# A helical minibinder against a DUF3768 domain

The starting design is a 66-residue minibinder that lays two helices across the strands of its target, a DUF3768 domain-containing protein from the Agrobacterium tumefaciens complex. All structures and binding effects here are computational predictions, not measurements.

Target sequence: MGCAFKQNISGNAAGRAAAIREKNDAFRKSLSSGRVVLTPGVTNLNADHQRAVISGMKDFDDFSTDNDPYGEHDFGAVTVEDAVFFWKIDYYDLDLQFGSSDPADDDVTCRVLTIMRADEY

Starting binder sequence: MKKIKKEIKLFQKYREEFRELQKYYSNKETLEIFAKKYDSLSKEEKKVFILFMYAKYLAFQIIINI

This is the structural model for those sequences.
């Protein structure tokens, strides 16, 4: 599909964002291609509530230019039982000393998904 | 509703600013530099900032052991 051909800015930037987004979506839905961190605002919930939060994150598709300006699908907010939870994906190098040099390349990137309650503090 | 949208935007701003520092500094150095912003923030900004930093520190403690 050639839907991006009207852009005269770097095609590498658009293609790079799409590659990052594909990896983030796969990770968010599988939870198997990176590391997952739950904050106490999530871990203190009962098991059914935690499952609802995770399911809500996996099913999240309300991305727009306003909440996802770079198209990476690396952050969102879901409401479960009247509480709001944030989830985010961070990109680090394999030694976890720096940010990733190329988030589109799994050979150099460690992805960390963190889920937290928005009003945890 | 409108309050949570402001919190979402502010959280995203902190994410973007943190990533910008990561271009020049290690993860540990970036955490140290970014933490210094706290005293200059308004009450509402501090609430979201604490959430951002707490989640970042927790992830590093669990994953990177720092």
């Amino acid at each position: 599909m050639g839907c991006a051909f009207k852009q005269n800015i770097s095609g590498n930037a658009a293609g790079r964002a799409a590659a990052i987004r594909e990896k983030n979506d796969a990770f968010r839905k599988s939870l198997s291609s990176g590391r997952v961190v739950l904050t106490p605002g999530v871990t203190n919930l009962n098991a059914d509530h935690q499952r609802a939060v995770i399911s809500g994150m996996k099913d999240f598709d309300d991305f727009s230019t306003d909440n996802d300006p770079y198209g990476e699908h690396d952050f969102g907010a879901v409401t479960v039982e009247d509480a709001v939870f944030f989830w985010k994906i961070d990109y680090y190098d394999l030694d976890l000393q720096f940010g990733s040099s190329d988030p589109a390349d799994d050979d150099v990137t460690c992805r960390v998904l963190t889920i937290m309650r928005a009003d945890e503090y | 509703m409108k309050k949570i949208k402001k919190e979402i935007k502010l959280f995203q701003k902190y994410r973007e600013e943190f990533r910008e520092l990561q271009k020049y500094y290690s993860n540990k150095e970036t955490l140290e530099i970014f933490a210094k912003k706290y005293d200059s923030l308004s009450k509402e900004e501090k609430k979201v900032f604490i959430l951002f930093m707490y989640a970042k520190y927790l992830a590093f403690q669990i994953i990177i052991n720092i």

On binder helix 1, I4, I8 and F11 cover a hydrophobic patch around the target's F75 and F86, while R15 and R19 reach its acidic E72/D74 loop. Binder helix 3 runs from the target's Y121 past M116 to V37 and L96. Between these helices, the binder's S26 and N27 meet the target's 96–99 loop. Each trial mutates the incumbent, the best design so far, and is compared with it.

## Helix 1 and the turn into helix 2

Trial 1, S26->L, is predicted to weaken binding sharply. The serine sits in the loop before helix 2, against the target's F98. Leucine might seem a natural partner for that ring, but the variant cannot be placed reliably on the target. The turn may need a small residue.

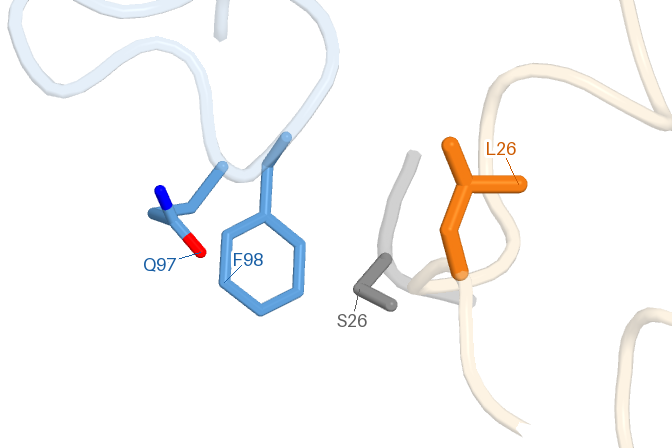
S26->L near target Q97 and F98, with the variant overlaid on the earlier pose; the old side chain is gray, the new one orange and target residues blue. Each close-up shows one of several predicted models, with close polar atoms joined by dashes; the text counts only contacts that most of the models share.

Trial 2 is R19->Y, and predicted binding falls steeply. The arginine forms salt bridges with the target's E72 and D74, hydrogen bonds to its I89 backbone and touches Y91. Tyrosine keeps no consistent contact, so a large, uncharged ring seems a poor match for this acidic site.

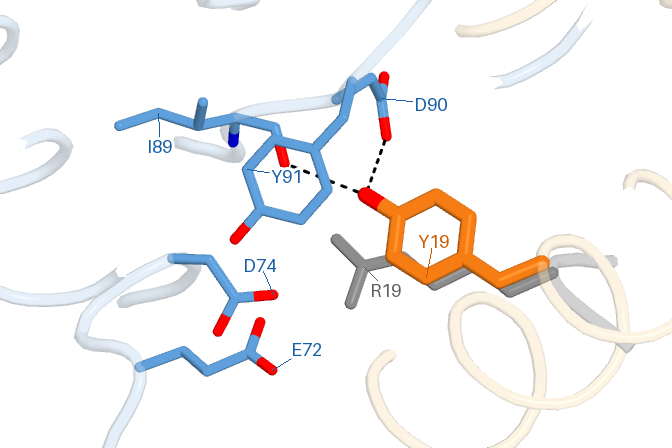
R19->Y with target E72, D74, I89 and Y91.

In trial 3, R15->E is predicted to weaken binding. Arginine pairs with the target's D74 and lies against F75 and K88. Glutamate gains a salt bridge to K88 but puts negative charge near the target's D74 and D90, and the repulsion probably outweighs the new pair.

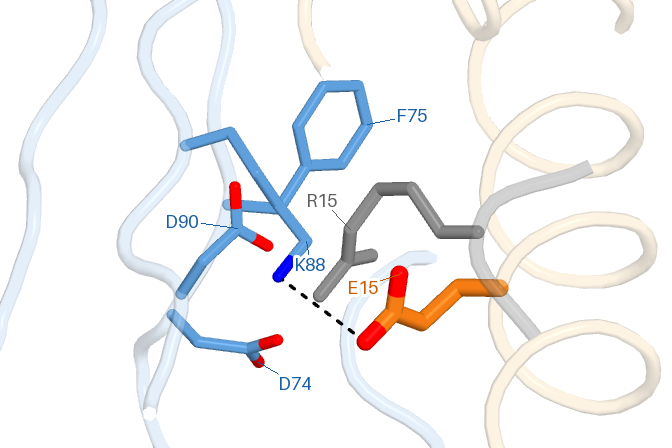
R15->E with target D74, F75, K88 and D90.

A large loss of predicted binding follows N27->K in trial 4. At the start of helix 2, the asparagine hydrogen bonds to the target's backbone at L96, Q97, F98 and G99. Lysine retains bonds to L96 and Q97 and a contact with Y92, but loses F98 and G99. A short amide that both donates and accepts hydrogen bonds likely fits this loop in a way a long amine cannot.

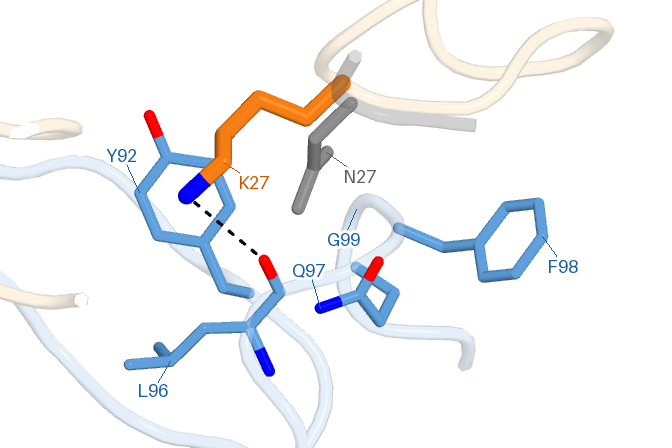
N27->K with target Y92 and the loop from L96 to G99.

Trial 5, R15->H, leaves predicted binding about the same, and the incumbent stays. Histidine trades the salt bridge to the target's D74 for a hydrogen bond and still touches K88, though not F75. Together with the glutamate result, this suggests that a polar partner for D74 is enough.

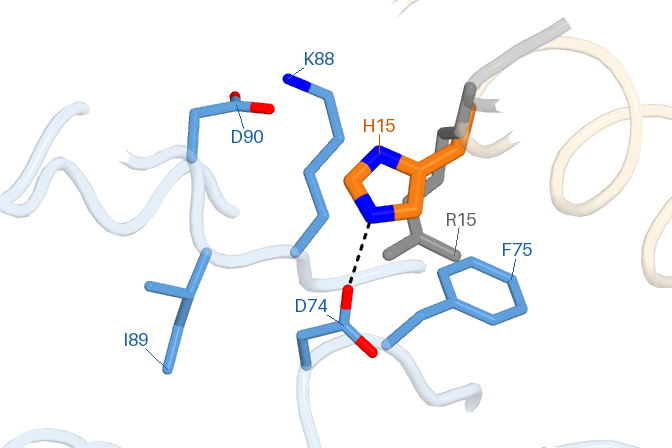
R15->H with target D74, F75 and K88.

## Helix 3 and the neighboring loop site

With A55->L, trial 6 is predicted to weaken binding greatly. Alanine rests on the target's M116, and leucine also reaches K88 and T114. Meanwhile the binder's F11, R15 and Y54 lose contact with the target's F86, F75 and P40, respectively. The added bulk may prop both helices away from their usual seats.

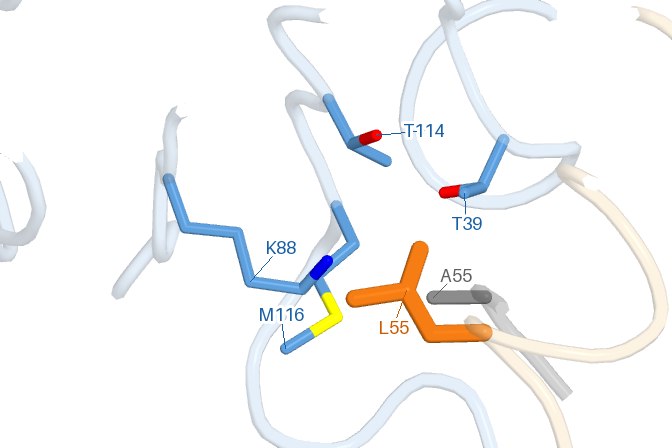
A55->L with target K88, T114 and M116.

Predicted binding weakens in trial 7, L51->Q. Leucine nestles among the target's F86, M116 and A118. Glutamine gives up F86 and M116 and hydrogen bonds to the backbone of target R117, E120 and Y121. Those bonds apparently do not repay the lost hydrophobic packing, perhaps because water serves an amide just as well.

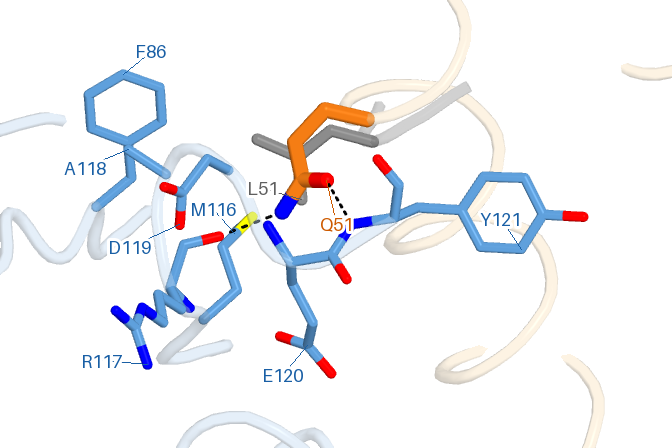
L51->Q with target F86, M116 and R117 through Y121.

Trial 8 makes Q22->R, which is predicted to bind far more weakly. This helix 1 glutamine only grazes the target's Y92 and G99. Arginine settles against G99, and the binder's F60 loses the target's Y92. Crowding near the loop is possible, but these small shifts do not explain so large a drop.

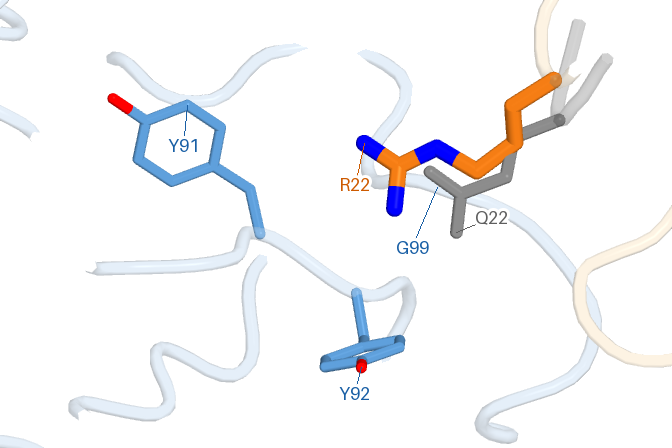
Q22->R with target Y91, Y92 and G99.

Trial 9, K56->T, is predicted to strengthen binding. The helix 3 lysine has a salt bridge to the target's D90 but also lies close to the positive K88. Threonine gives up the bridge and hydrogen bonds to K88, and the binder's F52 now packs against that lysine too. Relief of charge repulsion is a plausible reason for the gain. The incumbent now carries T56.

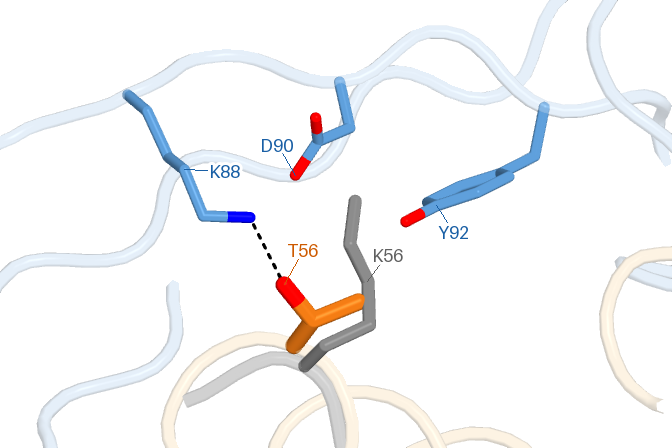
K56->T with target K88, D90 and Y92.

A55->S, in trial 10, makes no appreciable difference to predicted binding and is not kept. Serine touches the target's M116 just as alanine does. Set beside leucine, it suggests that size matters more than polarity here.

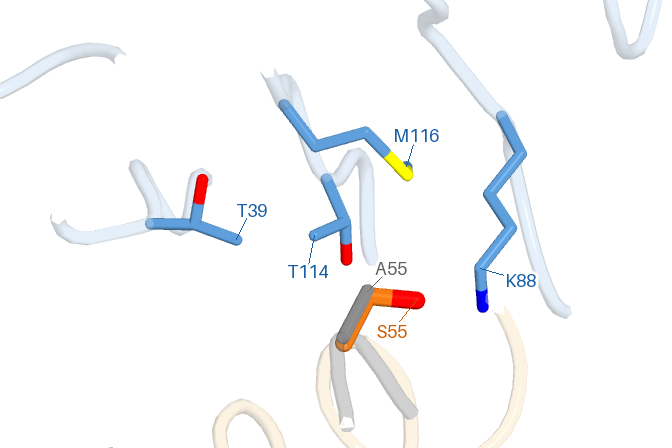
A55->S with target K88, T114 and M116.

In trial 11, F60->K lowers predicted binding. The phenylalanine, late in helix 3, packs against the target's Y92, whereas lysine merely brushes L96. A flexible, charged chain is probably a poor replacement for a ring on this nonpolar surface.

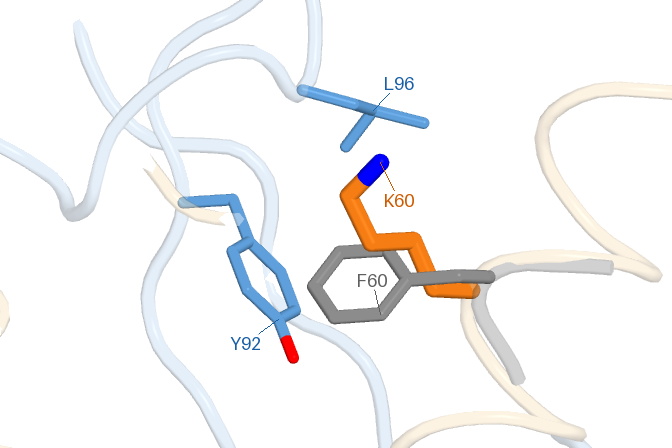
F60->K with target Y92 and L96.

## The rim of the interface

Trial 12 is S26->Q, and it is predicted to weaken binding severely. Serine's contact with the target's F98 gives way to a complex with no dependable arrangement, as happened with leucine. Since a polar and a nonpolar replacement fare alike, size or the shape of the turn is the likelier constraint.

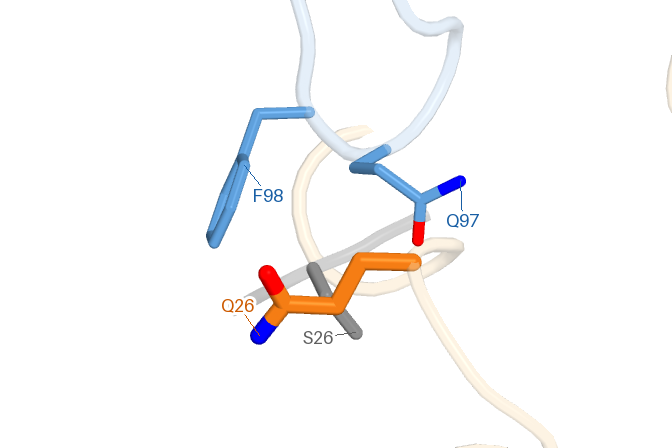
S26->Q near target Q97 and F98, with the variant overlaid on the earlier pose.

For R19->G, trial 13, the prediction is much weaker binding. Glycine keeps none of arginine's links to the target's E72, D74, I89 and Y91, and the binder's R15 also loses its hydrogen bond to the target's D74 backbone. Glycine may loosen helix 1 as well as leaving the site empty.

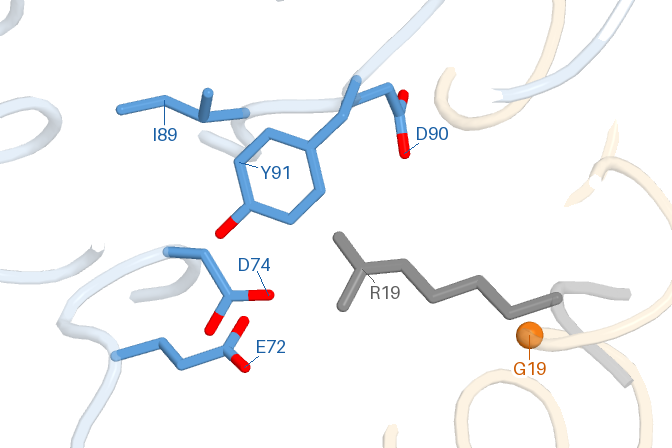
R19->G with target E72, D74, I89 and Y91.

Trial 14, I66->Q, is predicted to strengthen binding. The C-terminal isoleucine has no lasting contact, while glutamine hydrogen bonds to the target's R35. Nearby, binder A59, F60 and I62 pick up target T114, L96 and V37, respectively, although binder I63 leaves V37. A polar anchor seems to help seat the end of helix 3. Q66 joins T56 in the incumbent.

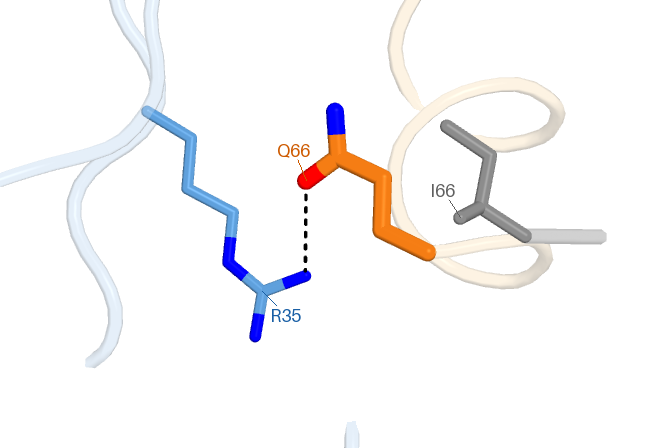
I66->Q with target R35.

Predicted binding is essentially unchanged by R19->H in trial 15, and arginine is retained. Histidine loses the salt bridges and only skims the target's D74 and D90, so those bridges cannot be indispensable, at least in this incumbent. The contacts do not explain why histidine is tolerated when tyrosine and glycine, tried in earlier incumbents, cost so much.

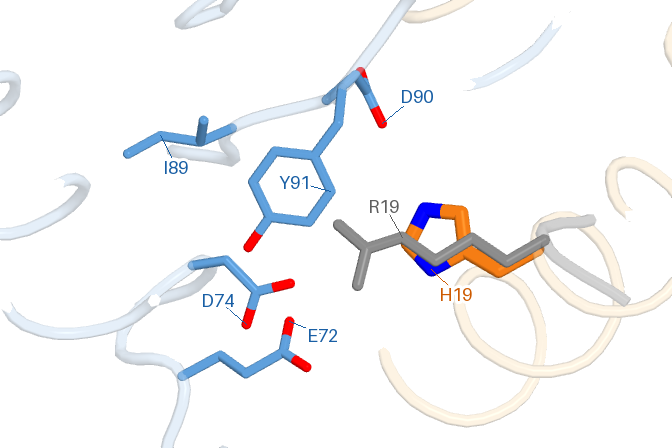
R19->H with target E72, D74 and D90.

Trial 16 repeats R15->H in the current incumbent, again with little change in predicted binding. Histidine hydrogen bonds to the target's D74 and touches K88, which apparently makes up for arginine's salt bridge and F75 contact. The mutation is not carried forward.

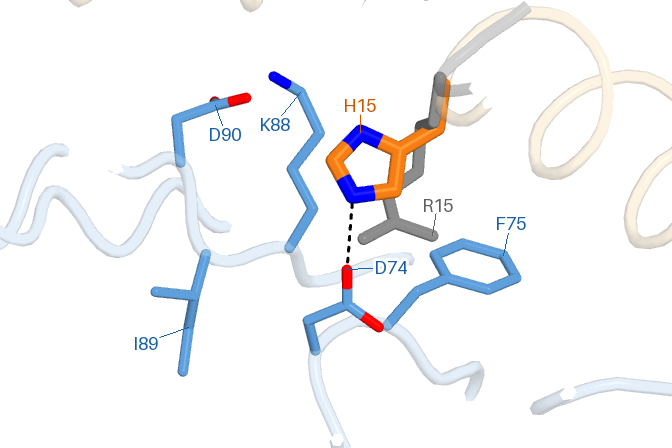
R15->H with target D74, F75 and K88.

F60->G is predicted to weaken binding in trial 17. The ring now covers both Y92 and L96 of the target, and glycine holds neither. Binder A59 and I63 also lose target T114 and Y92, respectively. As with lysine, the missing hydrophobic packing is the likely cost.

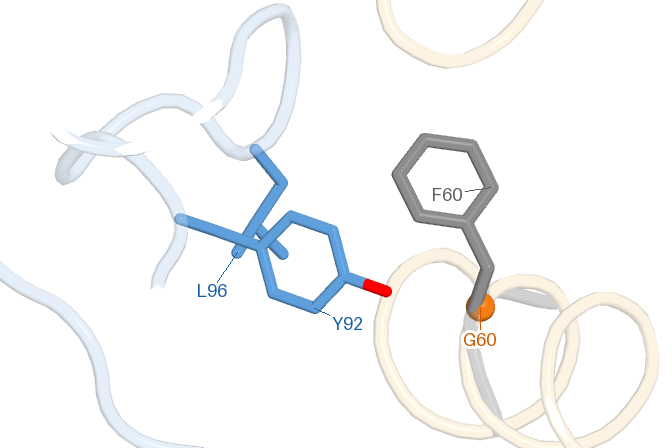
F60->G with target Y92 and L96.

## What this target wants

The best design is K56->T/I66->Q. It has a confidently modelled interface and is predicted to bind far more strongly than the start.

Final binder sequence: MKKIKKEIKLFQKYREEFRELQKYYSNKETLEIFAKKYDSLSKEEKKVFILFMYATYLAFQIIINQ

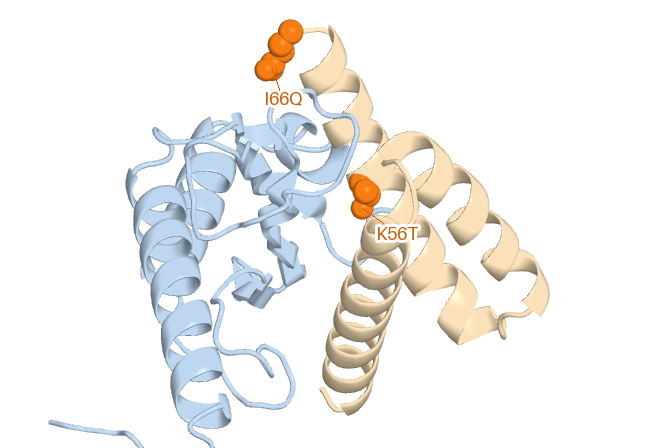
The final complex, with the target pale blue, the binder pale orange and the side chains changed from the start as orange spheres.

The predictions favor hydrophobic side chains at binder position 51, over the target's F86 and M116, and at position 60, over its Y92 and L96. Binder I4, I8 and F11 also cover the patch around target F86, though they go untested. Binder positions 26 and 55 favor small residues, and N27 appears suited to the backbone of the target's 96–99 loop.

Beside the target's D74, binder positions 15 and 19 each accept arginine or histidine, tested one at a time. Near the target's positive K88 and R35, the predictions favor neutral hydrogen-bonding partners, namely binder T56 and Q66.

On the binder, they argue against added bulk at 26 and 55, glutamate at 15, tyrosine or glycine at 19, arginine at 22, glutamine at 51, glycine at 60, and lysine at 27, 56 or 60.